# A three-helix minibinder and its interface with a carboxypeptidase regulatory-like domain

The starting design was a 78-residue minibinder whose three helices lay against strands, loops and a helix of its target, a carboxypeptidase regulatory-like domain-containing protein from Bacteroidota. All structures and binding changes described here were computed, and none was observed experimentally.

Target sequence: MKRIVLISILFSFSYLLAQIPNQECLKVKGITTDGRLYSSSRLANVTINIYQFNDKIGSYQSDAKGIFEFEIEMNSYIVLEFEKENFFSKRILFDTRNDNIDYSKKYIPFNFEIMMLEQKKKVNYGDCDFPITRIEYSVEEKEFFYVDKYTDNMIKKQEKVMARLARLQ

Starting binder: MREKKIKFLKKMYEKMIEYYKNGQVDGIPIMFQTPDPEFQRFFFKAAKFLKKLKKEGVSVEEAAEKLKKKVDKFIKKL

Co-folded model of the target and the binder:
């Protein structure tokens, strides 16, 4: 009798999931590159740590061609942390929470390239220790978009670090 | 080396237009964290420009032409 009830509960959950089309994930894909001055060479084996509401829930790696592809949860607060030995870690924030998201819609994969910055002992990276951008749902565009103001501020905040790295190249 | 800068700029131009063609302009600003502040500022302005053009429904061919003009102008300053 307990096994029958347990099977019925699991079967009911399966029915619920089958009736929610395309609502649960956003595909994320792209390329990791070596961000040395005036370079965009593919960078293999970059680790991508996935944090959901500050809890690490998994990790991936870019392949031999620097390619990565995986899914992140909708209705969530996701930070992707790109790290590799001898490179400064970069983070991207995906806030996929919005009451206006149309879960019946299939969203295009969020595609990007990320340049990894060499870790230099003479450089203070404190101004780079924030997500380089925030990705949020735009109700107006009905798509996931980078937040202009946040991203512009991060680019400005990083200028001294970038100039220092350029001089040391 | 001016030649290395131009080669890099042209490569990034081609990537930006490919992203525009594929409807993926939202990822463009992420690739601009390069250690040259003038290039970083130019690429981010270019990304915002392409976002505006996508919102206006501008064709890939017209967007490429308009961005190329900005790239050519930037090259003259190198």
């Amino acid at each position: 009798m307990k096994r029958i009830v347990l099977i019925s509960i699991l079967f009911s959950f399966s029915y619920l999931l089958a009736q929610i089309p395309n609502q649960e994930c956003l595909k994320v894909k792209g390329i990791t590159t070596d961000g040395r001055l005036y370079s965009s060479s593919r960078l293999a084996n970059v680790t991508i740590n996935i944090y959901q509401f500050n809890d690490k829930i998994g990790s991936y790696q870019s392949d031999a061609k620097g390619i990565f592809e995986f899914e992140i949860e909708m209705n969530s607060y996701i930070v992707l942390e790109f790290e590799k030995e001898n490179f400064f870690s970069k983070r991207i924030l995906f806030d996929t929470r919005n009451d206006n998201i149309d879960y019946s819609k299939k969203y295009i994969p969020f595609n990007f390239e990320i340049m990894m910055l060499e870790q230099k002992k003479k450089v203070n990276y404190g101004d780079c220790d924030f997500p380089i951008t925030r990705i949020e749902y735009s109700v107006e565009e009905k798509e996931f978009f980078y937040v202009d103001k946040y991203t512009d501020n991060m680019i400005k905040k990083q200028e001294k670090v970038m100039a220092r790295l350029a001089r040391l190249q | 080396m001016r030649e290395k800068k131009i080669k890099f700029l042209k490569k990034m131009y081609e990537k930006m237009i490919e992203y525009y063609k594929n409807g993926q302009v939202d990822g463009i600003p992420i690739m601009f964290q390069t250690p040259d502040p003038e290039f970083q500022r130019f690429f981010f302005k270019a990304a915002k420009f392409l976002k505006k053009l996508k919102k206006e429904g501008v064709s890939v061919e017209e967007a490429a032409e308009k961005l190329k003009k900005k790239v050519d102008k930037f090259i003259k300053k190198l």

The binder's helix 1 ran from target Y38 to target E113. Helix 2 sat on the target strand from F110 to E113, with binder I30 against a hydrophobic patch. The following loop returned to target Y38, and helix 3 lay along a target helix and reached target Y146 and E141. Each trial was made on the template, meaning the best design up to that point.

## The flanking helices and the contacts at target Y38 and E113

The first trial combined K to N at position 5 with Y to F at position 19. Binder K5 had rested on target Y38, while binder Y19 lay against target N111 and F112 and hydrogen-bonded to the E113 backbone. Carrying both replacements, the binder was predicted to attach far less firmly. No reliable pose emerged, so the new contacts were unknown. Phenylalanine lacks tyrosine's hydroxyl, which suggested a lost hydrogen bond, but position 5 could also have been responsible.

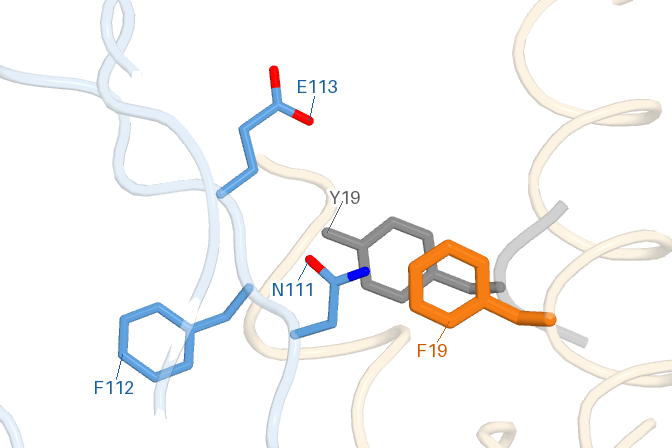
Y to F at position 19 near target N111, F112 and E113, with the old side chain in gray, the new one in orange and target residues in blue. The close-ups each come from a single predicted structure, whose polar contacts are dashed; only those that persist from model to model count as bonds in the text.

Next came K to R at positions 51 and 55. Binder K51 had touched target F145 and Y146 and formed a salt bridge with D148, and binder K55 had paired with target E141. Next to the template, this variant was predicted to bind better, and it became the new template. R51 kept the aromatic contacts and hydrogen-bonded to the target's Y146 backbone in place of the salt bridge, while R55 still paired with E141. Arginine keeps the positive charge and offers more hydrogen-bond donors, which plausibly suited this acidic edge, though neither replacement was tested alone.

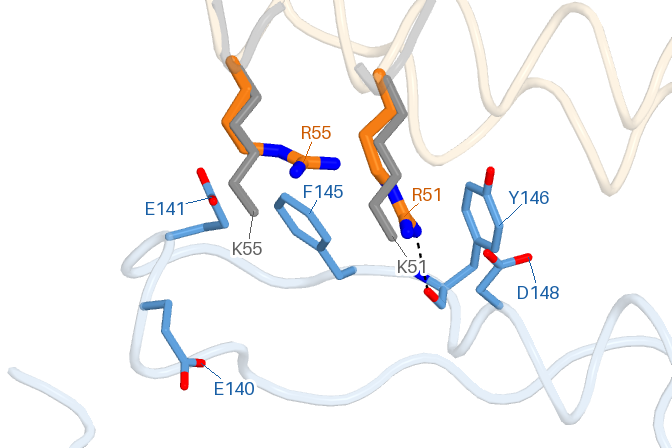
K to R at positions 51 and 55, with target E141, F145, Y146 and D148.

The third trial paired K to Q at position 5 with M to H at position 31. Binder K5 had leaned on target Y38, and binder M31 had lain against target E113, the two joined backbone to backbone. What the pair produced was weaker predicted binding. Q5 hydrogen-bonded to target Y38, and H31 kept the backbone pairing and added contact with target F112. However, binder Y19 lost its hold on target F112 and the E113 backbone, so the new contacts may have come at a neighbor's expense.

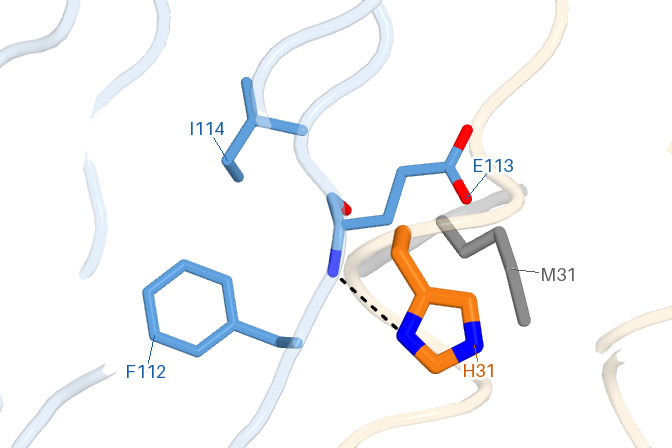
M to H at position 31, with target F112, E113 and I114.

D to I at position 36 changed a binder loop residue that both touched and hydrogen-bonded to target Y38. In predicted binding, the advantage went to the template. I36 still touched the tyrosine but had no polar group to bond with it, and binder P35 lost contact with target L37 and L165. The aspartate probably helped to position the loop.

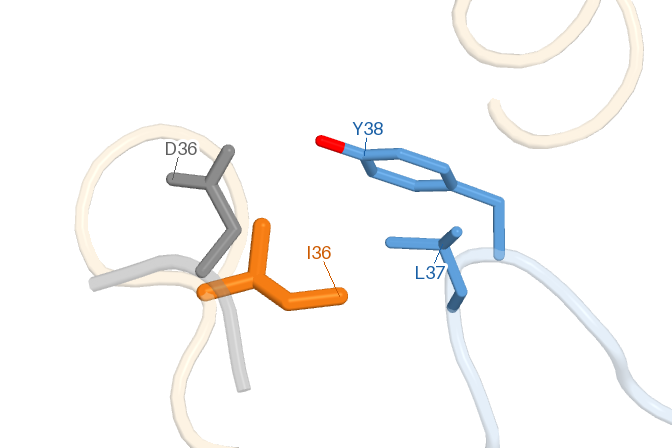
D to I at position 36, with target L37 and Y38.

K to I at position 5 was then tried with F to R at position 8. Both binder residues had touched target Y38, and F8 also covered target S39 and M115. With these replacements, the binder was expected to attach less firmly. I5 found no lasting contact, R8 only grazed the target, and binder D36 let go of Y38. A charged side chain was probably a poor substitute for a ring on this largely nonpolar surface, although the two effects could not be separated.

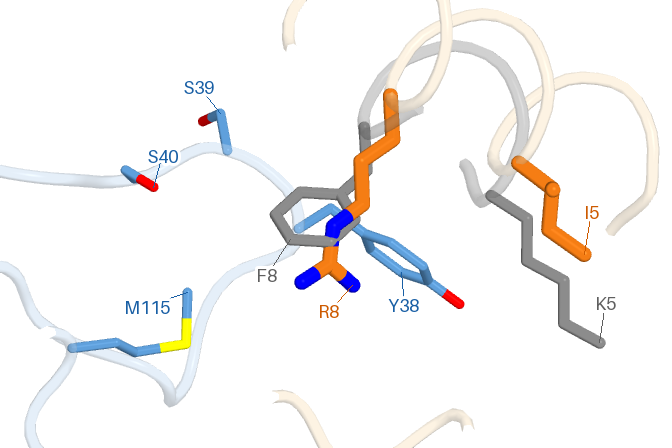
F to R at position 8 and K to I at position 5, with target Y38, S39 and M115.

## Helix 2 and the loop that follows it

G to M at position 27 put a side chain where the binder had only brushed target F110, N111 and F112. Compared with the template, the variant bound far worse in the prediction. M27 contacted all of those residues, but binder R51 lost its grip on target Y146. Glycine likely let helix 2 lie close to the strand, and the added bulk may have disturbed that fit.

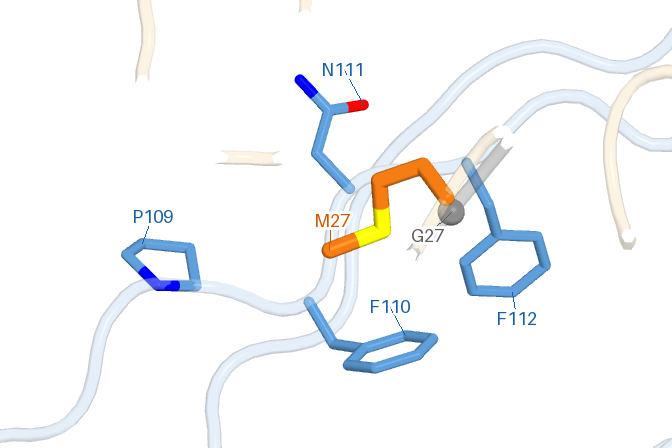
G to M at position 27, with target F110, N111 and F112.

Q to N at position 33 shortened a binder residue that touched target I132 and hydrogen-bonded through its backbone to target K90. The result was tighter predicted binding, and this replacement joined the template. N33 kept those contacts and added hydrogen bonds to target K90 and Q158. Binder A47 and K48 also gained backbone hydrogen bonds to target Y146, although binder R55 lost its salt bridge to target E141. The shorter amide apparently sat at a better distance from its polar partners.

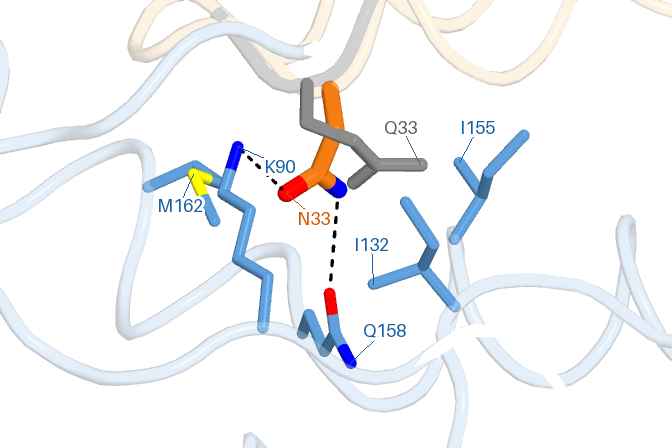
Q to N at position 33, with target K90, I132 and Q158.

The next replacement was D to I at position 26. Binder D26 had lain against target F110, F145 and Y146 and hydrogen-bonded to the Y146 backbone, close to the like charge of target E143. The predicted comparison favored the template by a wide margin. The binder shifted, I26 made no stable contact, and binder Y19 lost its hydrogen bond to target E113. Despite the surrounding rings, this spot seemed to need a polar side chain more than a branched hydrophobic one.

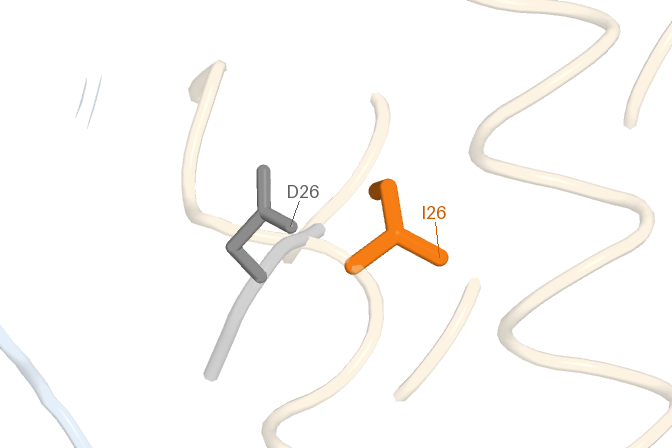
D to I at position 26, with the old binder laid onto the new pose and no target residue close enough to draw.

D to M at position 36 revisited the binder's contact and hydrogen bond with target Y38. Carrying methionine, the binder was predicted to attach much less firmly. M36 touched the ring without bonding to it, and binder N33 lost a hydrogen bond to target K90. As with isoleucine, nonpolar contact seemed insufficient to hold the loop in place.

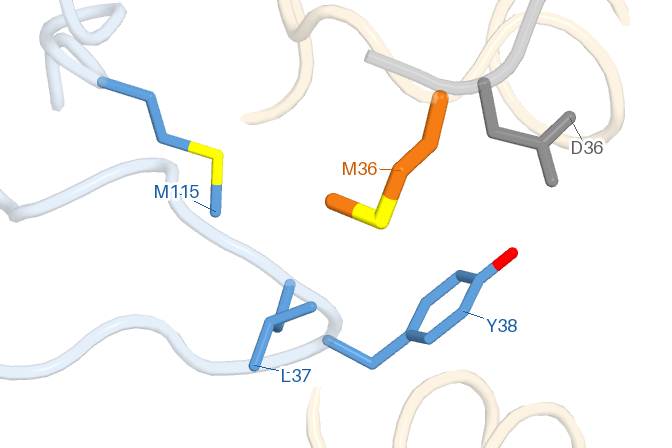
D to M at position 36, with target L37, Y38 and M115.

D to N at position 26 came together with N to W at position 33. Binder D26 had bonded to the target's Y146 backbone, and binder N33 to target K90 and Q158. Next to the template, the variant was predicted to bind about equally well, and it was not kept. N26 stayed on target F110 and F145 and bonded to the F144 backbone instead, while W33 merely skimmed target M115. Removing the charge near target E143 may have offset the losses at position 33. In this combination, at least, the N33 hydrogen bonds were dispensable.

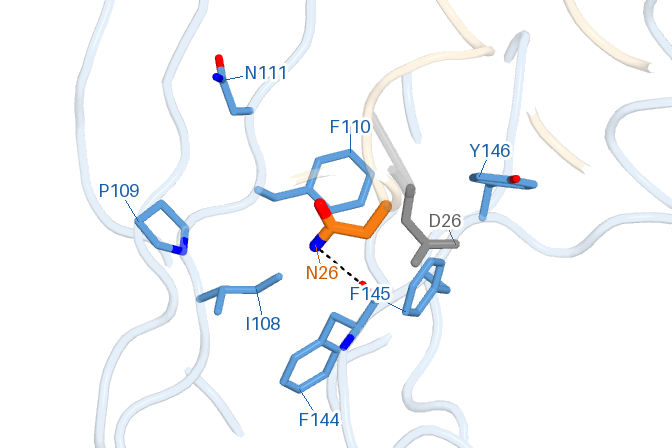
D to N at position 26, with target F110, F144, F145 and Y146.

D to Y at position 36 exchanged the binder's small hydrogen-bonding partner for target Y38 for an aromatic one. What it produced was much weaker computed binding. Y36 left that tyrosine and made only faint contact with target M162, and binder K4, K5 and F8 all came off Y38 too. The ring was probably too large for the place where the loop and helix 1 met.

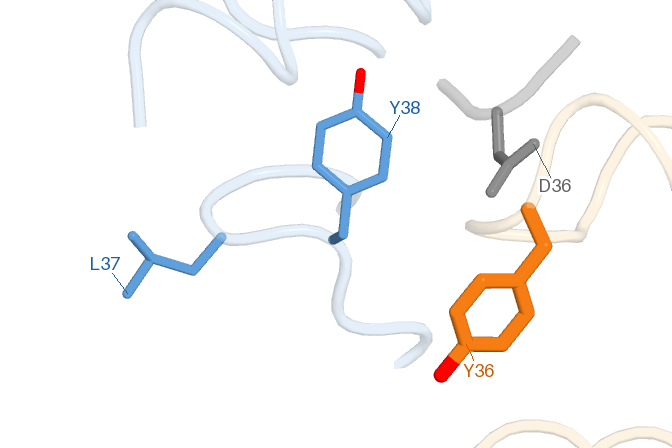
D to Y at position 36, with target L37 and Y38.

The following trial combined I to W at position 30 with M to N at position 31. Binder I30 had nestled among target I92, F112, I114 and T133, and binder M31 had paired with the target's E113 backbone. In predicted binding, the template had a large advantage. The variant could not be placed with confidence, so any explanation was tentative. Tryptophan may have overfilled the hydrophobic patch, and asparagine may have contributed as well.

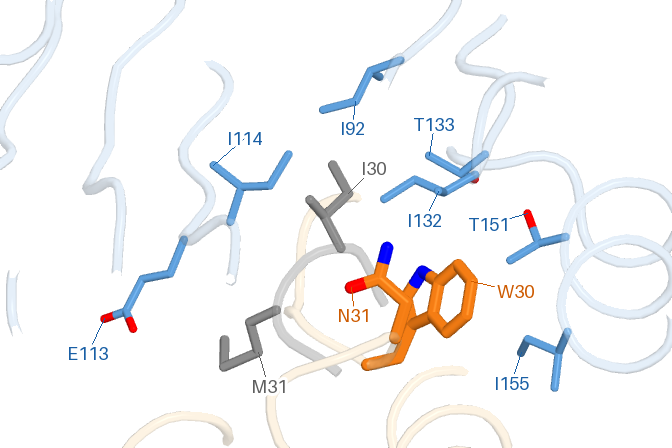
I to W at position 30 and M to N at position 31, laid onto the earlier design's pose, with target I92, E113, I114 and T133.

## The rim and the center of the interface

K to R at position 54 altered a binder residue that formed a salt bridge with target E143. With arginine there, the binder was expected to attach less firmly. R54 lost the bridge and only brushed target F145, and binder A47 lost its backbone hydrogen bond to target Y146. The charge was unchanged, so the geometry of the larger group was the likelier problem.

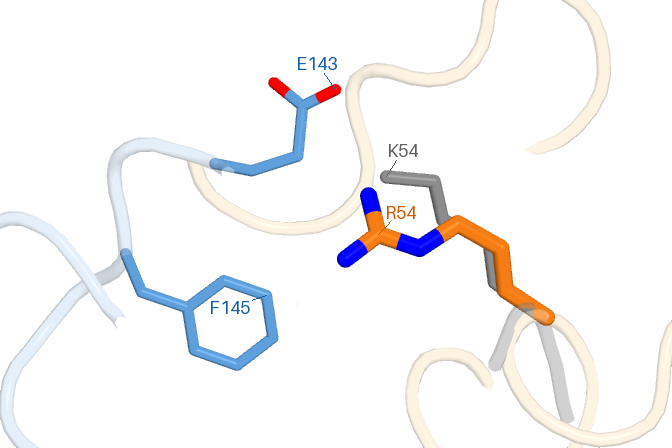
K to R at position 54, with target E143 and F145.

D to E at position 26 was tried alongside P to G at position 35. Binder D26 had touched target F110, F145 and Y146, and binder P35 had rested on target L37, L117 and L165. The variant was predicted to bind about as well as the template, which stayed in place. E26 kept F110 and F145 but lost the Y146 hydrogen bond, while G35 traded proline's nonpolar contacts for a backbone hydrogen bond with target A166. Gains and losses may have balanced.

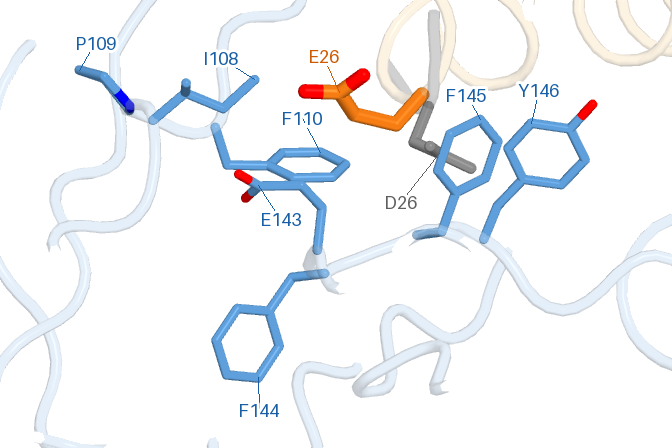
D to E at position 26, with target F110, E143, F145 and Y146.

Another trial paired D to N at position 26 with R to F at position 41. Binder D26 had bonded to the target's Y146 backbone, and binder R41 had formed a salt bridge with target E159. Together they left predicted binding essentially unaltered, and neither was carried forward. N26 again bonded to the target's F144 backbone, and F41 lay against target I155, K156 and E159. That broader contact may have compensated for the missing salt bridge.

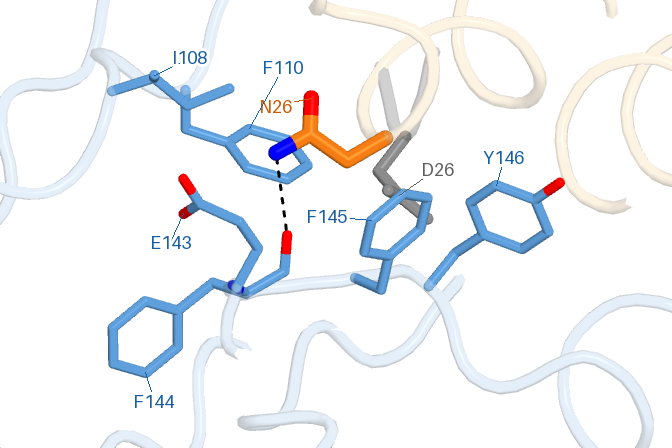
D to N at position 26, with target F110, F144, F145 and Y146.

I to F at position 30 changed the binder residue seated among target I92, F112, I114 and T133. The predicted advantage lay with the template. F30 was out of the patch and scarcely reached target E113, and binder Y19 and M31 both lost their hydrogen bonds to the E113 backbone. This suggested that the site lacked room for a ring, which would also fit the tryptophan trial.

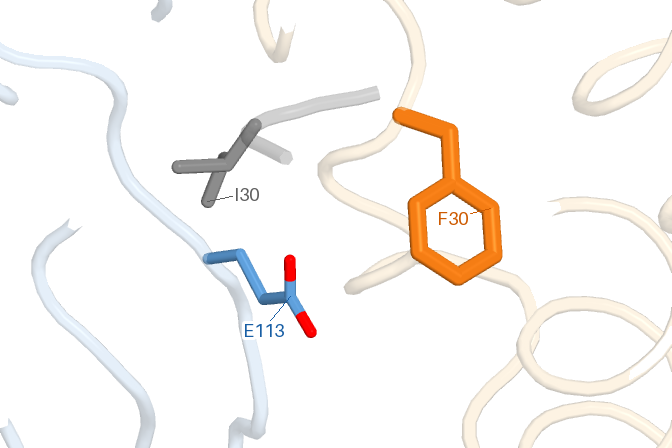
I to F at position 30, with the old binder laid onto the new pose and target E113 drawn.

D to E at position 36 lengthened the binder side chain that touched and bonded to target Y38, without changing its charge. Carrying glutamate, the binder was predicted to attach far less firmly. E36 still hydrogen-bonded to Y38, but the pose shifted and helix 1 lost contacts with target S39, N111 and E113. Charge and a hydrogen bond were apparently not enough. Taken with the isoleucine, methionine and tyrosine results, this implied that aspartate's short reach mattered too.

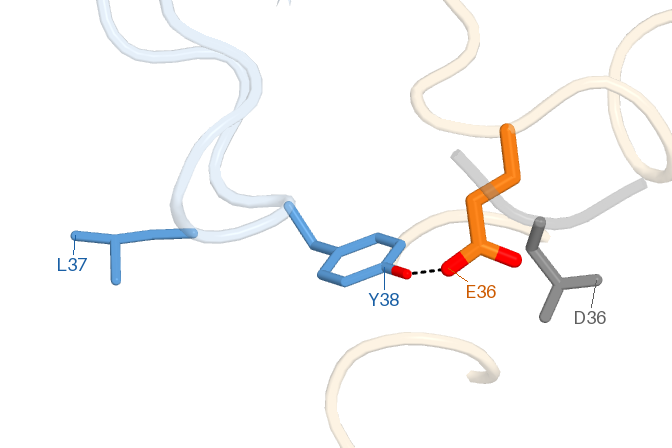
D to E at position 36, with target L37 and Y38.

K to M at position 4 was combined with K to F at position 15. Binder K4 had touched target Y38, and binder K15 had formed a salt bridge with target E113. Next to the template, the variant was predicted to bind far worse. It gave no trustworthy pose from which to read contacts. Losing the charge partner of E113 was a plausible cause, but position 4 could not be ruled out.

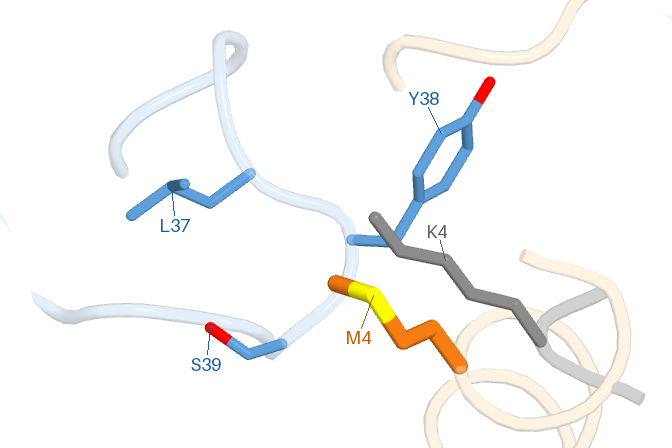
K to M at position 4, with target L37, Y38 and S39.

## The interface as a whole

The best design carried K to R at positions 51 and 55 and Q to N at position 33. It was predicted to bind far better than the start, with a confidently modelled interface. In that model, binder R51 bonded to the target's Y146 backbone and paired with target D148, while binder K54 and R55 both paired with target E143.

Final binder: MREKKIKFLKKMYEKMIEYYKNGQVDGIPIMFNTPDPEFQRFFFKAAKFLRKLKREGVSVEEAAEKLKKKVDKFIKKL

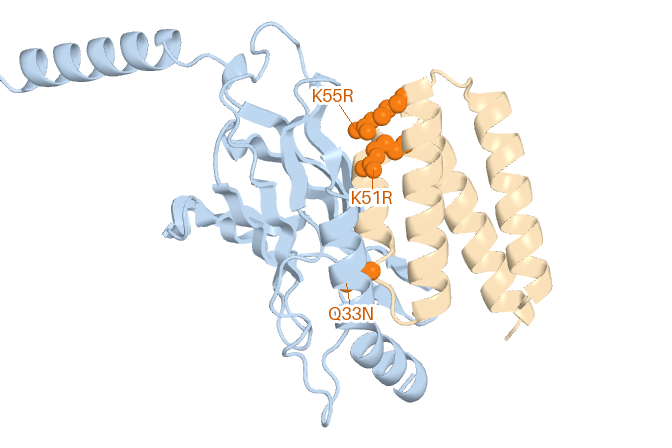
The final complex, with the target in pale blue, the binder in pale orange and the side chains that differ from the start as orange spheres.

At the center, the predictions favored a close fit to the target strand, with glycine at binder position 27 and isoleucine at position 30 on target I92, F112 and I114. Binder position 26 needed a polar side chain, with asparagine and glutamate tolerated in paired replacements. Around target Y38, they favored aspartate at binder position 36 over every alternative tried. Binder F8, K15, Y19 and M31 also looked worth keeping, though they were only replaced in pairs.

At the edges, the predictions favored asparagine over glutamine at binder position 33, facing target K90 and Q158. Along the target's acidic rim they favored arginines together at binder positions 51 and 55, but lysine at 54. The changes to avoid were added bulk at binder positions 27 and 30, a branched hydrophobic residue at 26, and anything longer or less polar at 36.